# Side-chain requirements of a nanobody against ribonuclease P protein component 1

The target is ribonuclease P protein component 1 from Nitrososphaerota: MKEVLKKTMITPKNILSHELIGLSATIITSPQPTILGLSGTIIFETKNMLTLRTSAGPKKISKISAEKMRVLLPSSACFIRGPSLIGRPEDRVARTH

The starting binder is a nanobody (VHH): EVQLVESGGGLVQPGGSLRLSCAASGFTVSTYNMGWFRQAPGQEREFVALILSIDGFPDYEDSAKGRFTISRDNAKNTVYLQMNSLKPEDTGVYFCAAIRFDPRTANNKVYWGQGTQVTVSS

Computed backbone of the complex, before any changes:
């Protein structure tokens, strides 16, 4: 039972349908130089926004303006386009079922 | 006190190469996220490349991948953009940017150079 509850590990293949809270992310492409290179832990997500905990506190970022993010996974890094995450997190994660 | 001076622009034929330099003073380039943007006449300034402060990871806009390489030389306090296989669409003024999070405003502070002209034409 507990071995079966060893969950599907987040991977580059399943990240768009996985919970993102707790992952480290860096904005690597944006039309807004004011957020380029911004890095932090994802601590909150809504339909259109992500909140990153940065070294100077929480920063709310539009998913659209984060054109490409580097997200750190346990054994790899993954690249996500912010527009592909648009939608409520509960709806996005539930669609894999 | 923060200054960025771009150089290395010029006129080049399609398929040619140029190496842009961004010499920094007033700060250490390795402590900033460093980037390149370009602006064609009548267009907005567009992202070209970024090198992250924390680990030196480079990233590029899609059309630059495989042709351009951003790098930094900490000893010279300089960031480079090696541009290969240049196309007429790469023509524009190239700006160096130094980017660092400012906790007082909760936004990045961005410092710009004055730009260097790159012209790709036969």
């Amino acid at each position: 039972m507990k071995e079966v509850l060893k969950k599907t590990m987040i991977t580059p293949k399943n990240i768009l349908s996985h919970e993102l809270i707790g992952l480290s992310a860096t904005i690597i492409t944006s039309p807004q130089p004011t957020i380029l290179g911004l890095s932090g832990t994802i601590i909150f997500e809504t339909k259109n926004m992500l909140t990153l905990r940065t070294s100077a506190g929480p920063k709310k970022i539009s998913k659209i303006s984060a054109e490409k993010m580097r997200v750190l996974l346990p054994s790899s890094a993954c690249f996500i386009r912010g527009p592909s995450l648009i939608g409520r997190p509960e709806d996005r994660v539930a669609r894999t079922h | 006190e923060v200054q960025l001076v771009e150089s290395g622009g010029g006129l080049v034929q399609p398929g040619g190469s140029l190496r842009l330099s961004c010499a920094a003073s007033g700060f250490t380039v390795s402590t900033y996220n460093m980037g390149w943007f370009r602006q064609a006449p009548g267009q907005e300034r567009e992202f070209v490349a970024l090198i992250l402060s924390i680990d030196g990871f480079p990233d590029y806009e899609d059309s630059a991948k495989g042709r351009f390489t951003i790098s930094r030389d900490n000893a010279k306090n300089t960031v480079y953009l090696q541009m290969n296989s240049l196309k007429p669409e790469d023509t524009g003024v190239y700006f160096c940017a130094a980017i660092r999070f400012d906790p007082r405003t909760a936004n990045n502070k961005v410092y710009w150079g004055q730009g260097t002209q790159v012209t790709v034409s036969s």

The site considered here combines strands and loops of the target. The stretch from Thr26 to Leu38 offers nonpolar side chains, including Ile28, Pro33 and Leu36. It is joined by the segment from Thr54 to Lys59, by Phe79, and by the basic residues Lys68, Arg70 and Arg81.

All structures and outcomes below are computed, so each verdict rests on a predicted interface and none on an experiment. Each candidate is compared with its parent, the best design up to that point. The first parent is the starting nanobody, which cannot be placed reliably on the target. Residues are numbered sequentially along each chain, without an antibody numbering scheme.

## The binding loops

The first candidate changes binder Ala106 to Val and Asn108 to Ile, both in CDR3, where the uncertain placement leaves their original partners unknown. It would seem that the pair leaves predicted affinity for the target lower. The variant is no easier to place, and the effects of the two branched, nonpolar side chains cannot be separated.

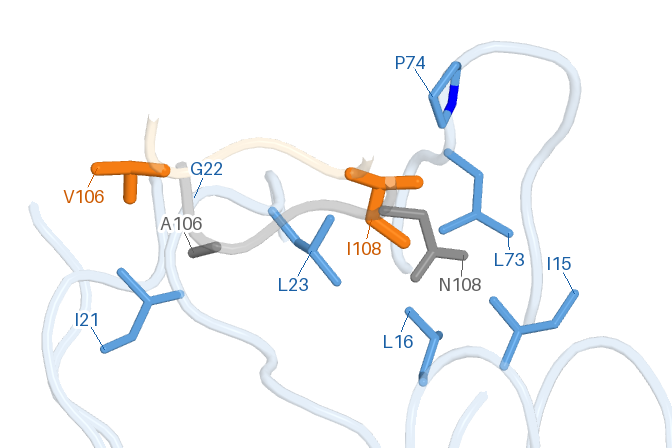
Ala106 to Val and Asn108 to Ile near target Ile15, Leu16, Ile21 and Leu73, with the parent overlaid on the variant's pose, old side chains gray, new ones orange and target residues blue. Throughout, dashed lines are the polar contacts of just the one model drawn; the discussion ignores those that don't recur across predictions.

In CDR2, Leu52 to Gly is combined with Phe57 to Val, again at positions without assignable contacts. In this variant, recognition of the target is predicted to be poorer. No dependable binding mode emerges. Both mutations remove nonpolar surface, which may be the cost, although neither can be blamed individually.

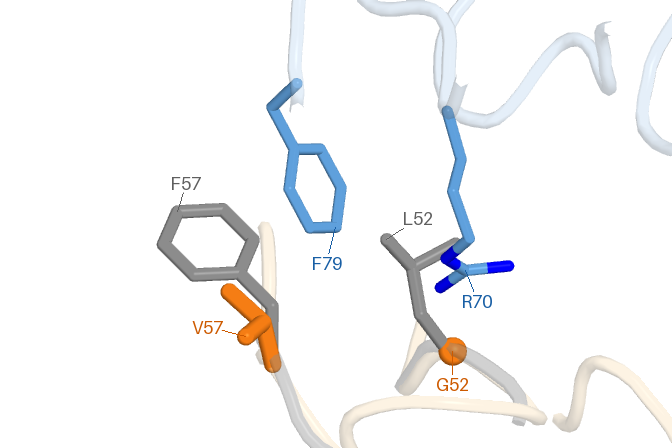
Leu52 to Gly and Phe57 to Val near target Arg70 and Phe79, with the parent overlaid on the variant's pose.

Asp59 to Leu in CDR2 and Asn108 to Leu in CDR3 replace two polar binder residues whose partners are undetermined. Modelled binding after these mutations is worse than that of the parent. The complex remains uncertain, so contacts offer no explanation.

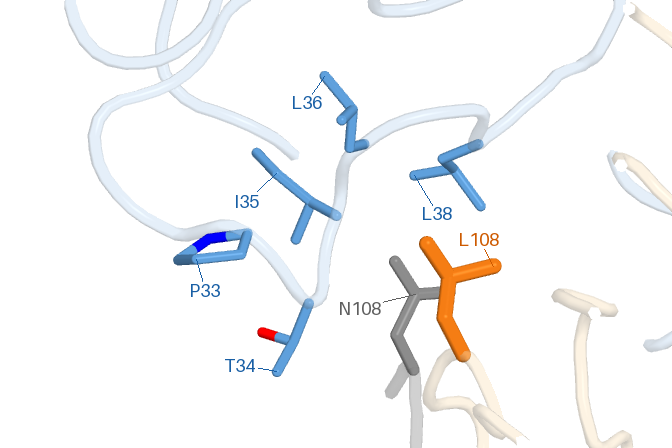
Asn108 to Leu, with target Pro33, Thr34, Ile35, Leu36 and Leu38.

Phe57 to Glu exchanges an aromatic ring in CDR2, with no established partner, for a carboxylate. The mutation appears to lower predicted affinity. The binder still lacks a settled position, and a preference for a large nonpolar residue here is only a tentative inference.

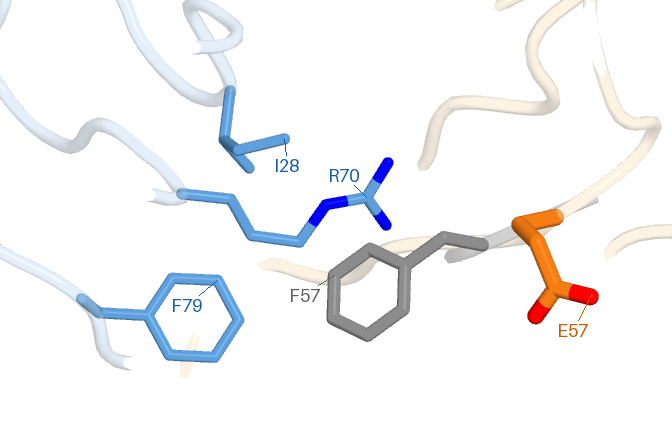
Phe57 to Glu, with target Ile28, Arg70 and Phe79.

The next candidate pairs binder Asn33 to Gln in CDR1 with Phe101 to His in CDR3, lengthening an amide and making a ring more polar. Neither original residue has defined contacts. In this variant, computed recognition of the target is poorer. Its placement is also unreliable, and either mutation could be responsible.

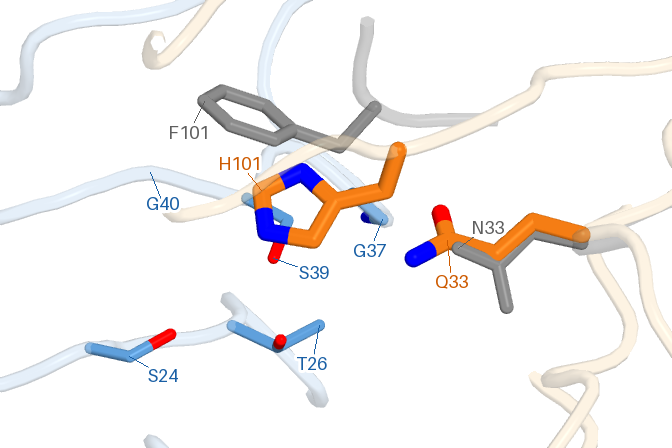
Asn33 to Gln and Phe101 to His near target Ser24, Thr26, Gly37 and Ser39, with the parent overlaid on the variant's pose.

Leu50 to Ile moves the branch point of a CDR2 side chain whose target neighbours are likewise unresolved. Binding after this mutation is expected to be worse than that of the parent. There is no trustworthy complex to inspect, but since the residues are isomers, shape is a likelier cause than size.

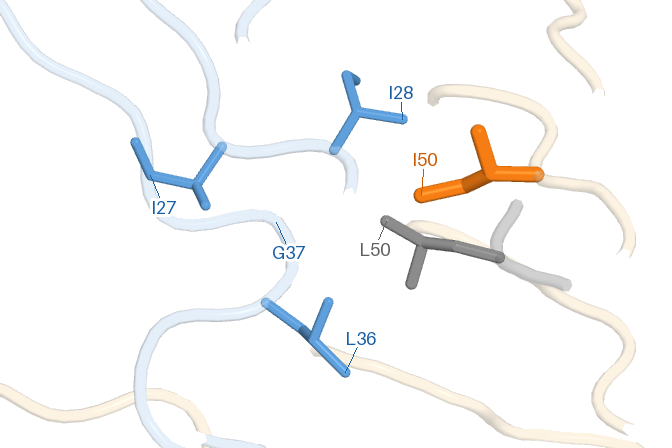
Leu50 to Ile, with target Ile27, Ile28, Leu36 and Gly37.

Ala106 to Gln puts a long polar side chain in place of a CDR3 methyl group with no known contact. It would seem that this leaves modelled affinity lower. The binder's orientation stays undefined, and the cause of the decline is unclear.

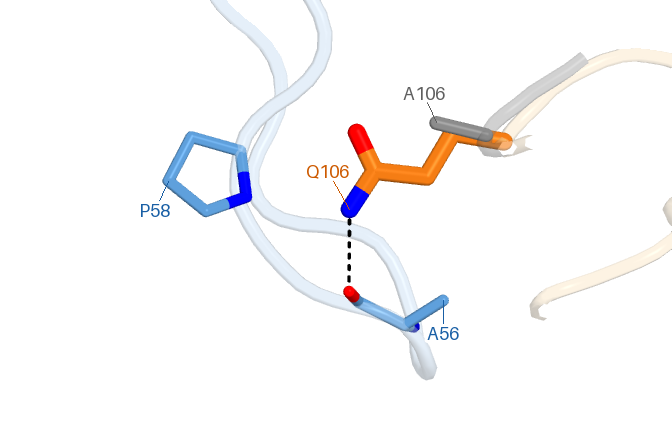
Ala106 to Gln, with target Ala56 and Pro58.

Binder Asp59 to Leu now appears alone, removing a CDR2 charge that has no assigned partner. In this variant, predicted recognition is poorer, and the complex is again unresolved. The mutation is thus unfavorable even without Asn108 to Leu, perhaps because an acidic residue suits a site bearing several basic ones.

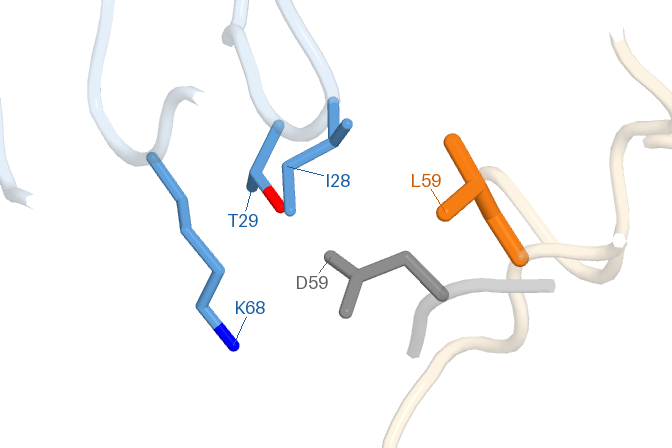
Asp59 to Leu, with target Ile28, Thr29 and Lys68.

Phe101 to Leu replaces a CDR3 ring, whose contacts are unknown in the starting design, with a smaller aliphatic group. Predicted binding after this mutation is better than that of the parent. The nanobody can now be placed, with Leu101 resting against target Leu38 and Ala56. Leucine plausibly fits this nonpolar patch more easily than a rigid ring does. This candidate becomes the parent.

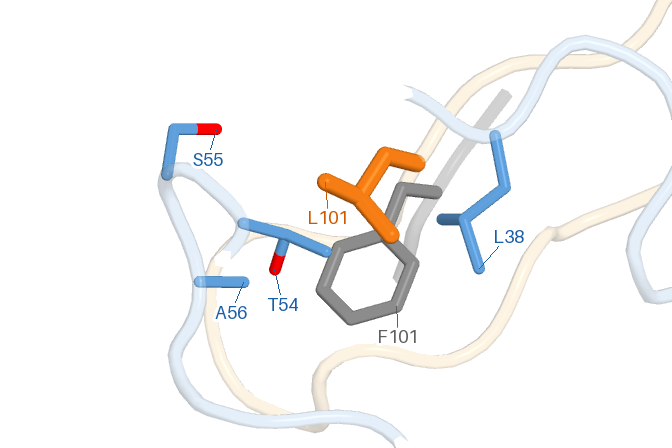
Phe101 to Leu, with target Leu38, Thr54, Ser55 and Ala56.

## The surface around target Thr26, Leu36 and Leu38

Leu101 to Val shortens the binder side chain that meets target Leu38 and Ala56. It would seem that this leaves predicted affinity far lower. The defined binding mode disappears. Valine may be too short to reach the patch, whereas phenylalanine may be too bulky, which suggests that nonpolar character alone is insufficient.

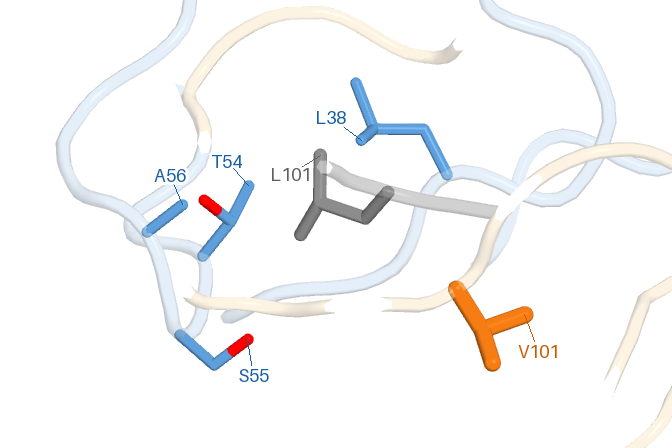
Leu101 to Val overlaid on the parent's pose, with target Leu38, Thr54, Ser55 and Ala56.

Leu52 to Phe enlarges a CDR2 residue that lies against Thr26 in a target strand. In this variant, modelled recognition is much poorer. The binder can no longer be positioned with confidence, possibly because the ring needs more room than the strand surface allows.

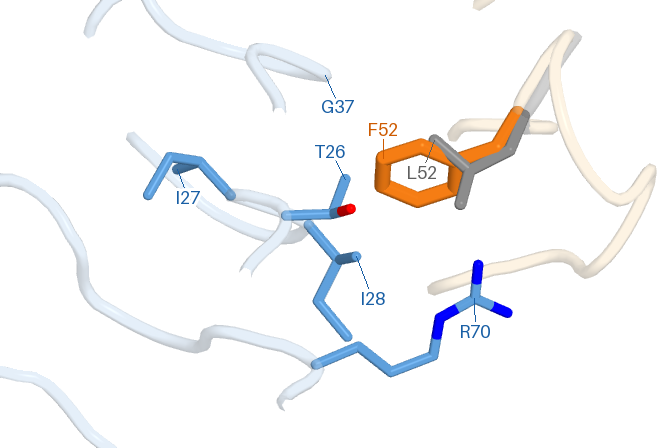
Leu52 to Phe overlaid on the parent's pose, with target Thr26, Ile28, Gly37 and Arg70.

Ile99 to Leu reshapes a CDR3 side chain in contact with target Leu36. Computed binding after this mutation is far better than that of the parent. Leu99 still meets Leu36, and the differences arise further along the loop: binder Ala106 gains contact with target Lys59 and binder Asn107 with target Thr34, while binder Leu101 leaves target Leu38. Moving the branch away from the backbone may let CDR3 settle more favorably as a whole. Leu99 is carried forward with Leu101.

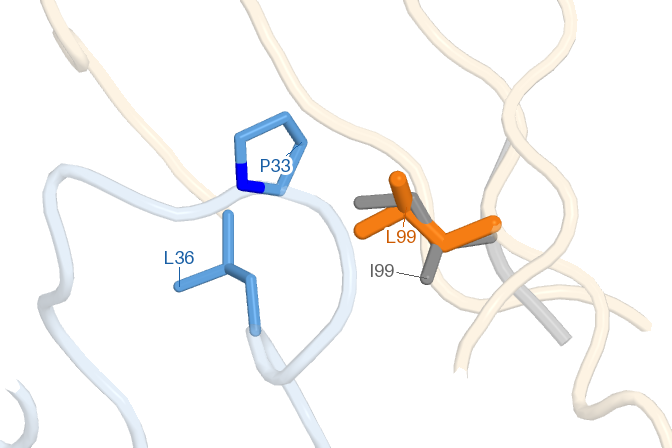
Ile99 to Leu, with target Pro33 and Leu36.

## The target loop around Thr34 and its neighbouring strands

Binder Asn33 to Phe is combined with Phe57 to Gln. In the parent, Asn33 hydrogen-bonds to the backbone of target Gly37, and Phe57 lies against target Arg70 and Phe79. The pair appears to leave predicted affinity far lower, and no reliable complex remains. Phenylalanine cannot supply the side-chain hydrogen bond, and glutamine lacks the aromatic face, so either loss or both could account for the result.

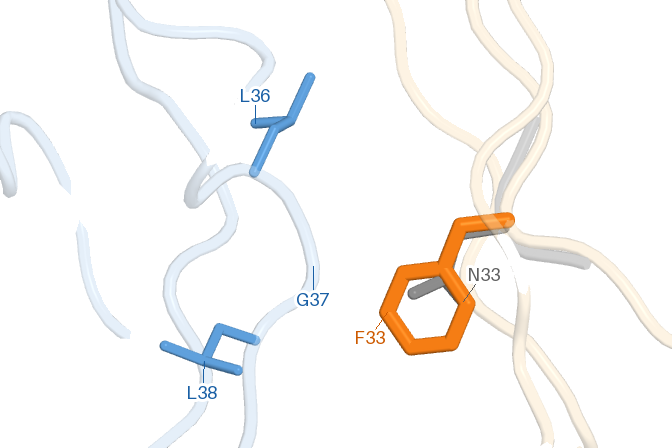
Asn33 to Phe overlaid on the parent's pose, with target Leu36, Gly37 and Leu38.

Another candidate joins binder Pro58 to Ala in CDR2 with Asn107 to Gly in CDR3. The proline has no persistent target contact, whereas the asparagine touches target Thr34 and hydrogen-bonds to target Lys59. In this variant, recognition is predicted to be better. Ala58 also makes no lasting contact, and Gly107 only grazes target Thr34, Leu38 and Lys59. Elsewhere, binder Phe47, Phe57 and Ala106 gain contacts with target Ser30, Ile28 and Gly57, respectively, while binder Asp59 loses a hydrogen bond to target Thr29. More flexible loops may permit packing that outweighs the lost bonds, but neither mutation can be credited alone. Both enter the parent.

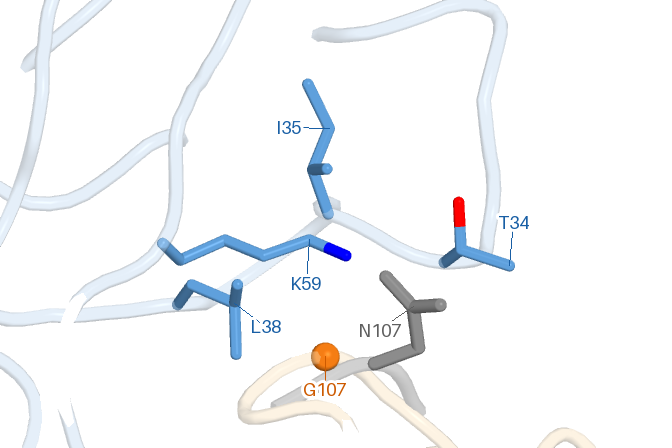
Asn107 to Gly, with target Thr34, Ile35, Leu38 and Lys59.

Asn108 to Trp introduces a large aromatic group into CDR3. The asparagine side chain hydrogen-bonds to the backbone of target Pro33 and Leu36, and the residue also rests on target Thr34 and bonds to it backbone to backbone. Modelled binding after this mutation is far worse than that of the parent, and the binder loses its defined position. A small amide probably matches the exposed backbone of this loop in a way that an indole cannot.

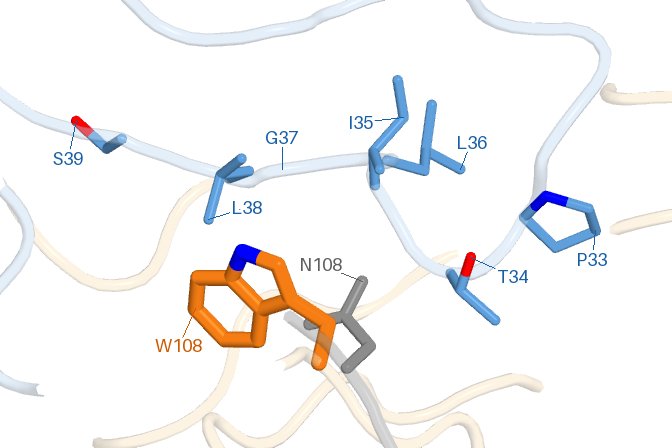
Asn108 to Trp, with the target segment from Pro33 to Ser39.

Leu52 to Phe is tried in the current parent, where the binder leucine still contacts target Thr26. It would seem that the mutation leaves computed affinity much lower. This time the complex is interpretable: the ring touches target Thr26, Ile28 and Gly37, and binder Asp59 regains its bond to target Thr29. However, binder Phe47 loses target Ser30, and binder Leu50 loses target Ile28. The ring may make its contacts at its neighbours' expense, consistent with limited room in both backgrounds.

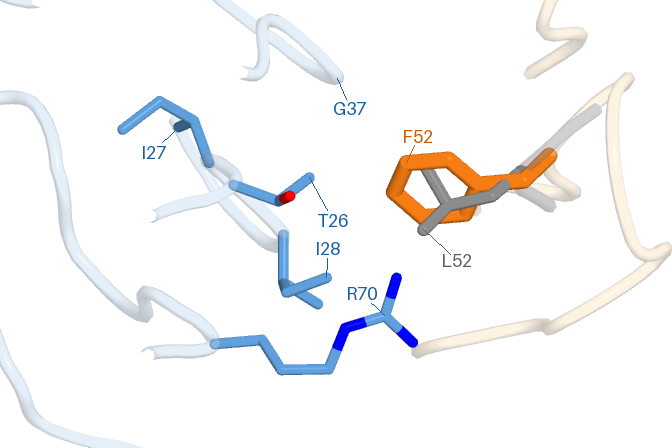
Leu52 to Phe, with target Thr26, Ile27, Ile28, Gly37 and Arg70.

Gly107 to Phe adds a ring where CDR3 only brushes target Thr34, Leu38 and Lys59. In this variant, predicted recognition is far poorer. Phe107 lies against target Thr34, Ile35 and Lys59, but binder Phe47 parts from target Ser30 and binder Ala106 from target Gly57. Those contacts arrived with the Ala58 and Gly107 pair, which suggests that bulk here undoes part of that adjustment.

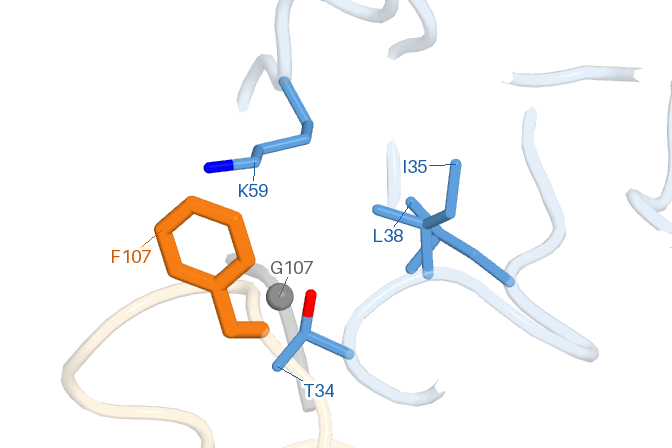
Gly107 to Phe, with target Thr34, Ile35, Leu38 and Lys59.

## The interface as a whole

The best design carries Pro58 to Ala, Ile99 to Leu, Phe101 to Leu and Asn107 to Gly: EVQLVESGGGLVQPGGSLRLSCAASGFTVSTYNMGWFRQAPGQEREFVALILSIDGFADYEDSAKGRFTISRDNAKNTVYLQMNSLKPEDTGVYFCAALRLDPRTAGNKVYWGQGTQVTVSS

Its predicted binding is far better than that of the starting nanobody, although confidence in the modelled interface is only moderate.

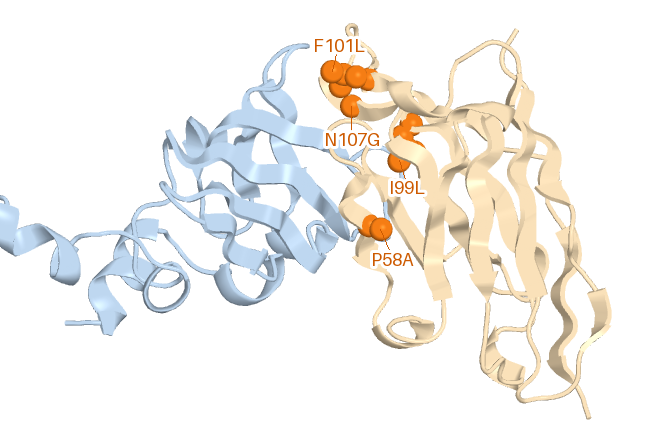
The final complex, with the target pale blue, the binder pale orange and the side chains that differ from the start as orange spheres.

In CDR3, the predictions favor leucine at position 99, against target Leu36, and at 101, against target Ala56. They also favor keeping Asn108 to bond with the backbone of the target loop, preceded by small residues at 106 and 107, although the gain with Gly107 is seen only alongside Ala58. In CDR1, Asn33 offers a similar amide to the backbone of target Gly37.

In CDR2, the favored residues are Leu50 against target Ile28 and Leu36, Leu52 against target Thr26, and aromatic Phe57 against target Ile28, Arg70 and Phe79. Binder Asp55, Asp59 and Asp62 form modelled salt bridges with target Arg70, Lys68 and Arg81, respectively, though only Asp59 is probed by mutation. Binder Phe37, Phe47, Val110 and Trp112 add nonpolar packing around target Pro33 and Leu36, while binder Lys65 sits near the like charges of target Lys68 and Arg81. These positions are untested.

The predictions argue against aromatic bulk at binder positions 52, 101, 107 and 108, against branching next to the backbone at 50, 99 and 101, and against a carboxylate at 57 or a leucine at 59. Overall, they favor medium-sized nonpolar side chains of suitable shape, small amides facing the target backbone, and acidic residues opposite its basic ones.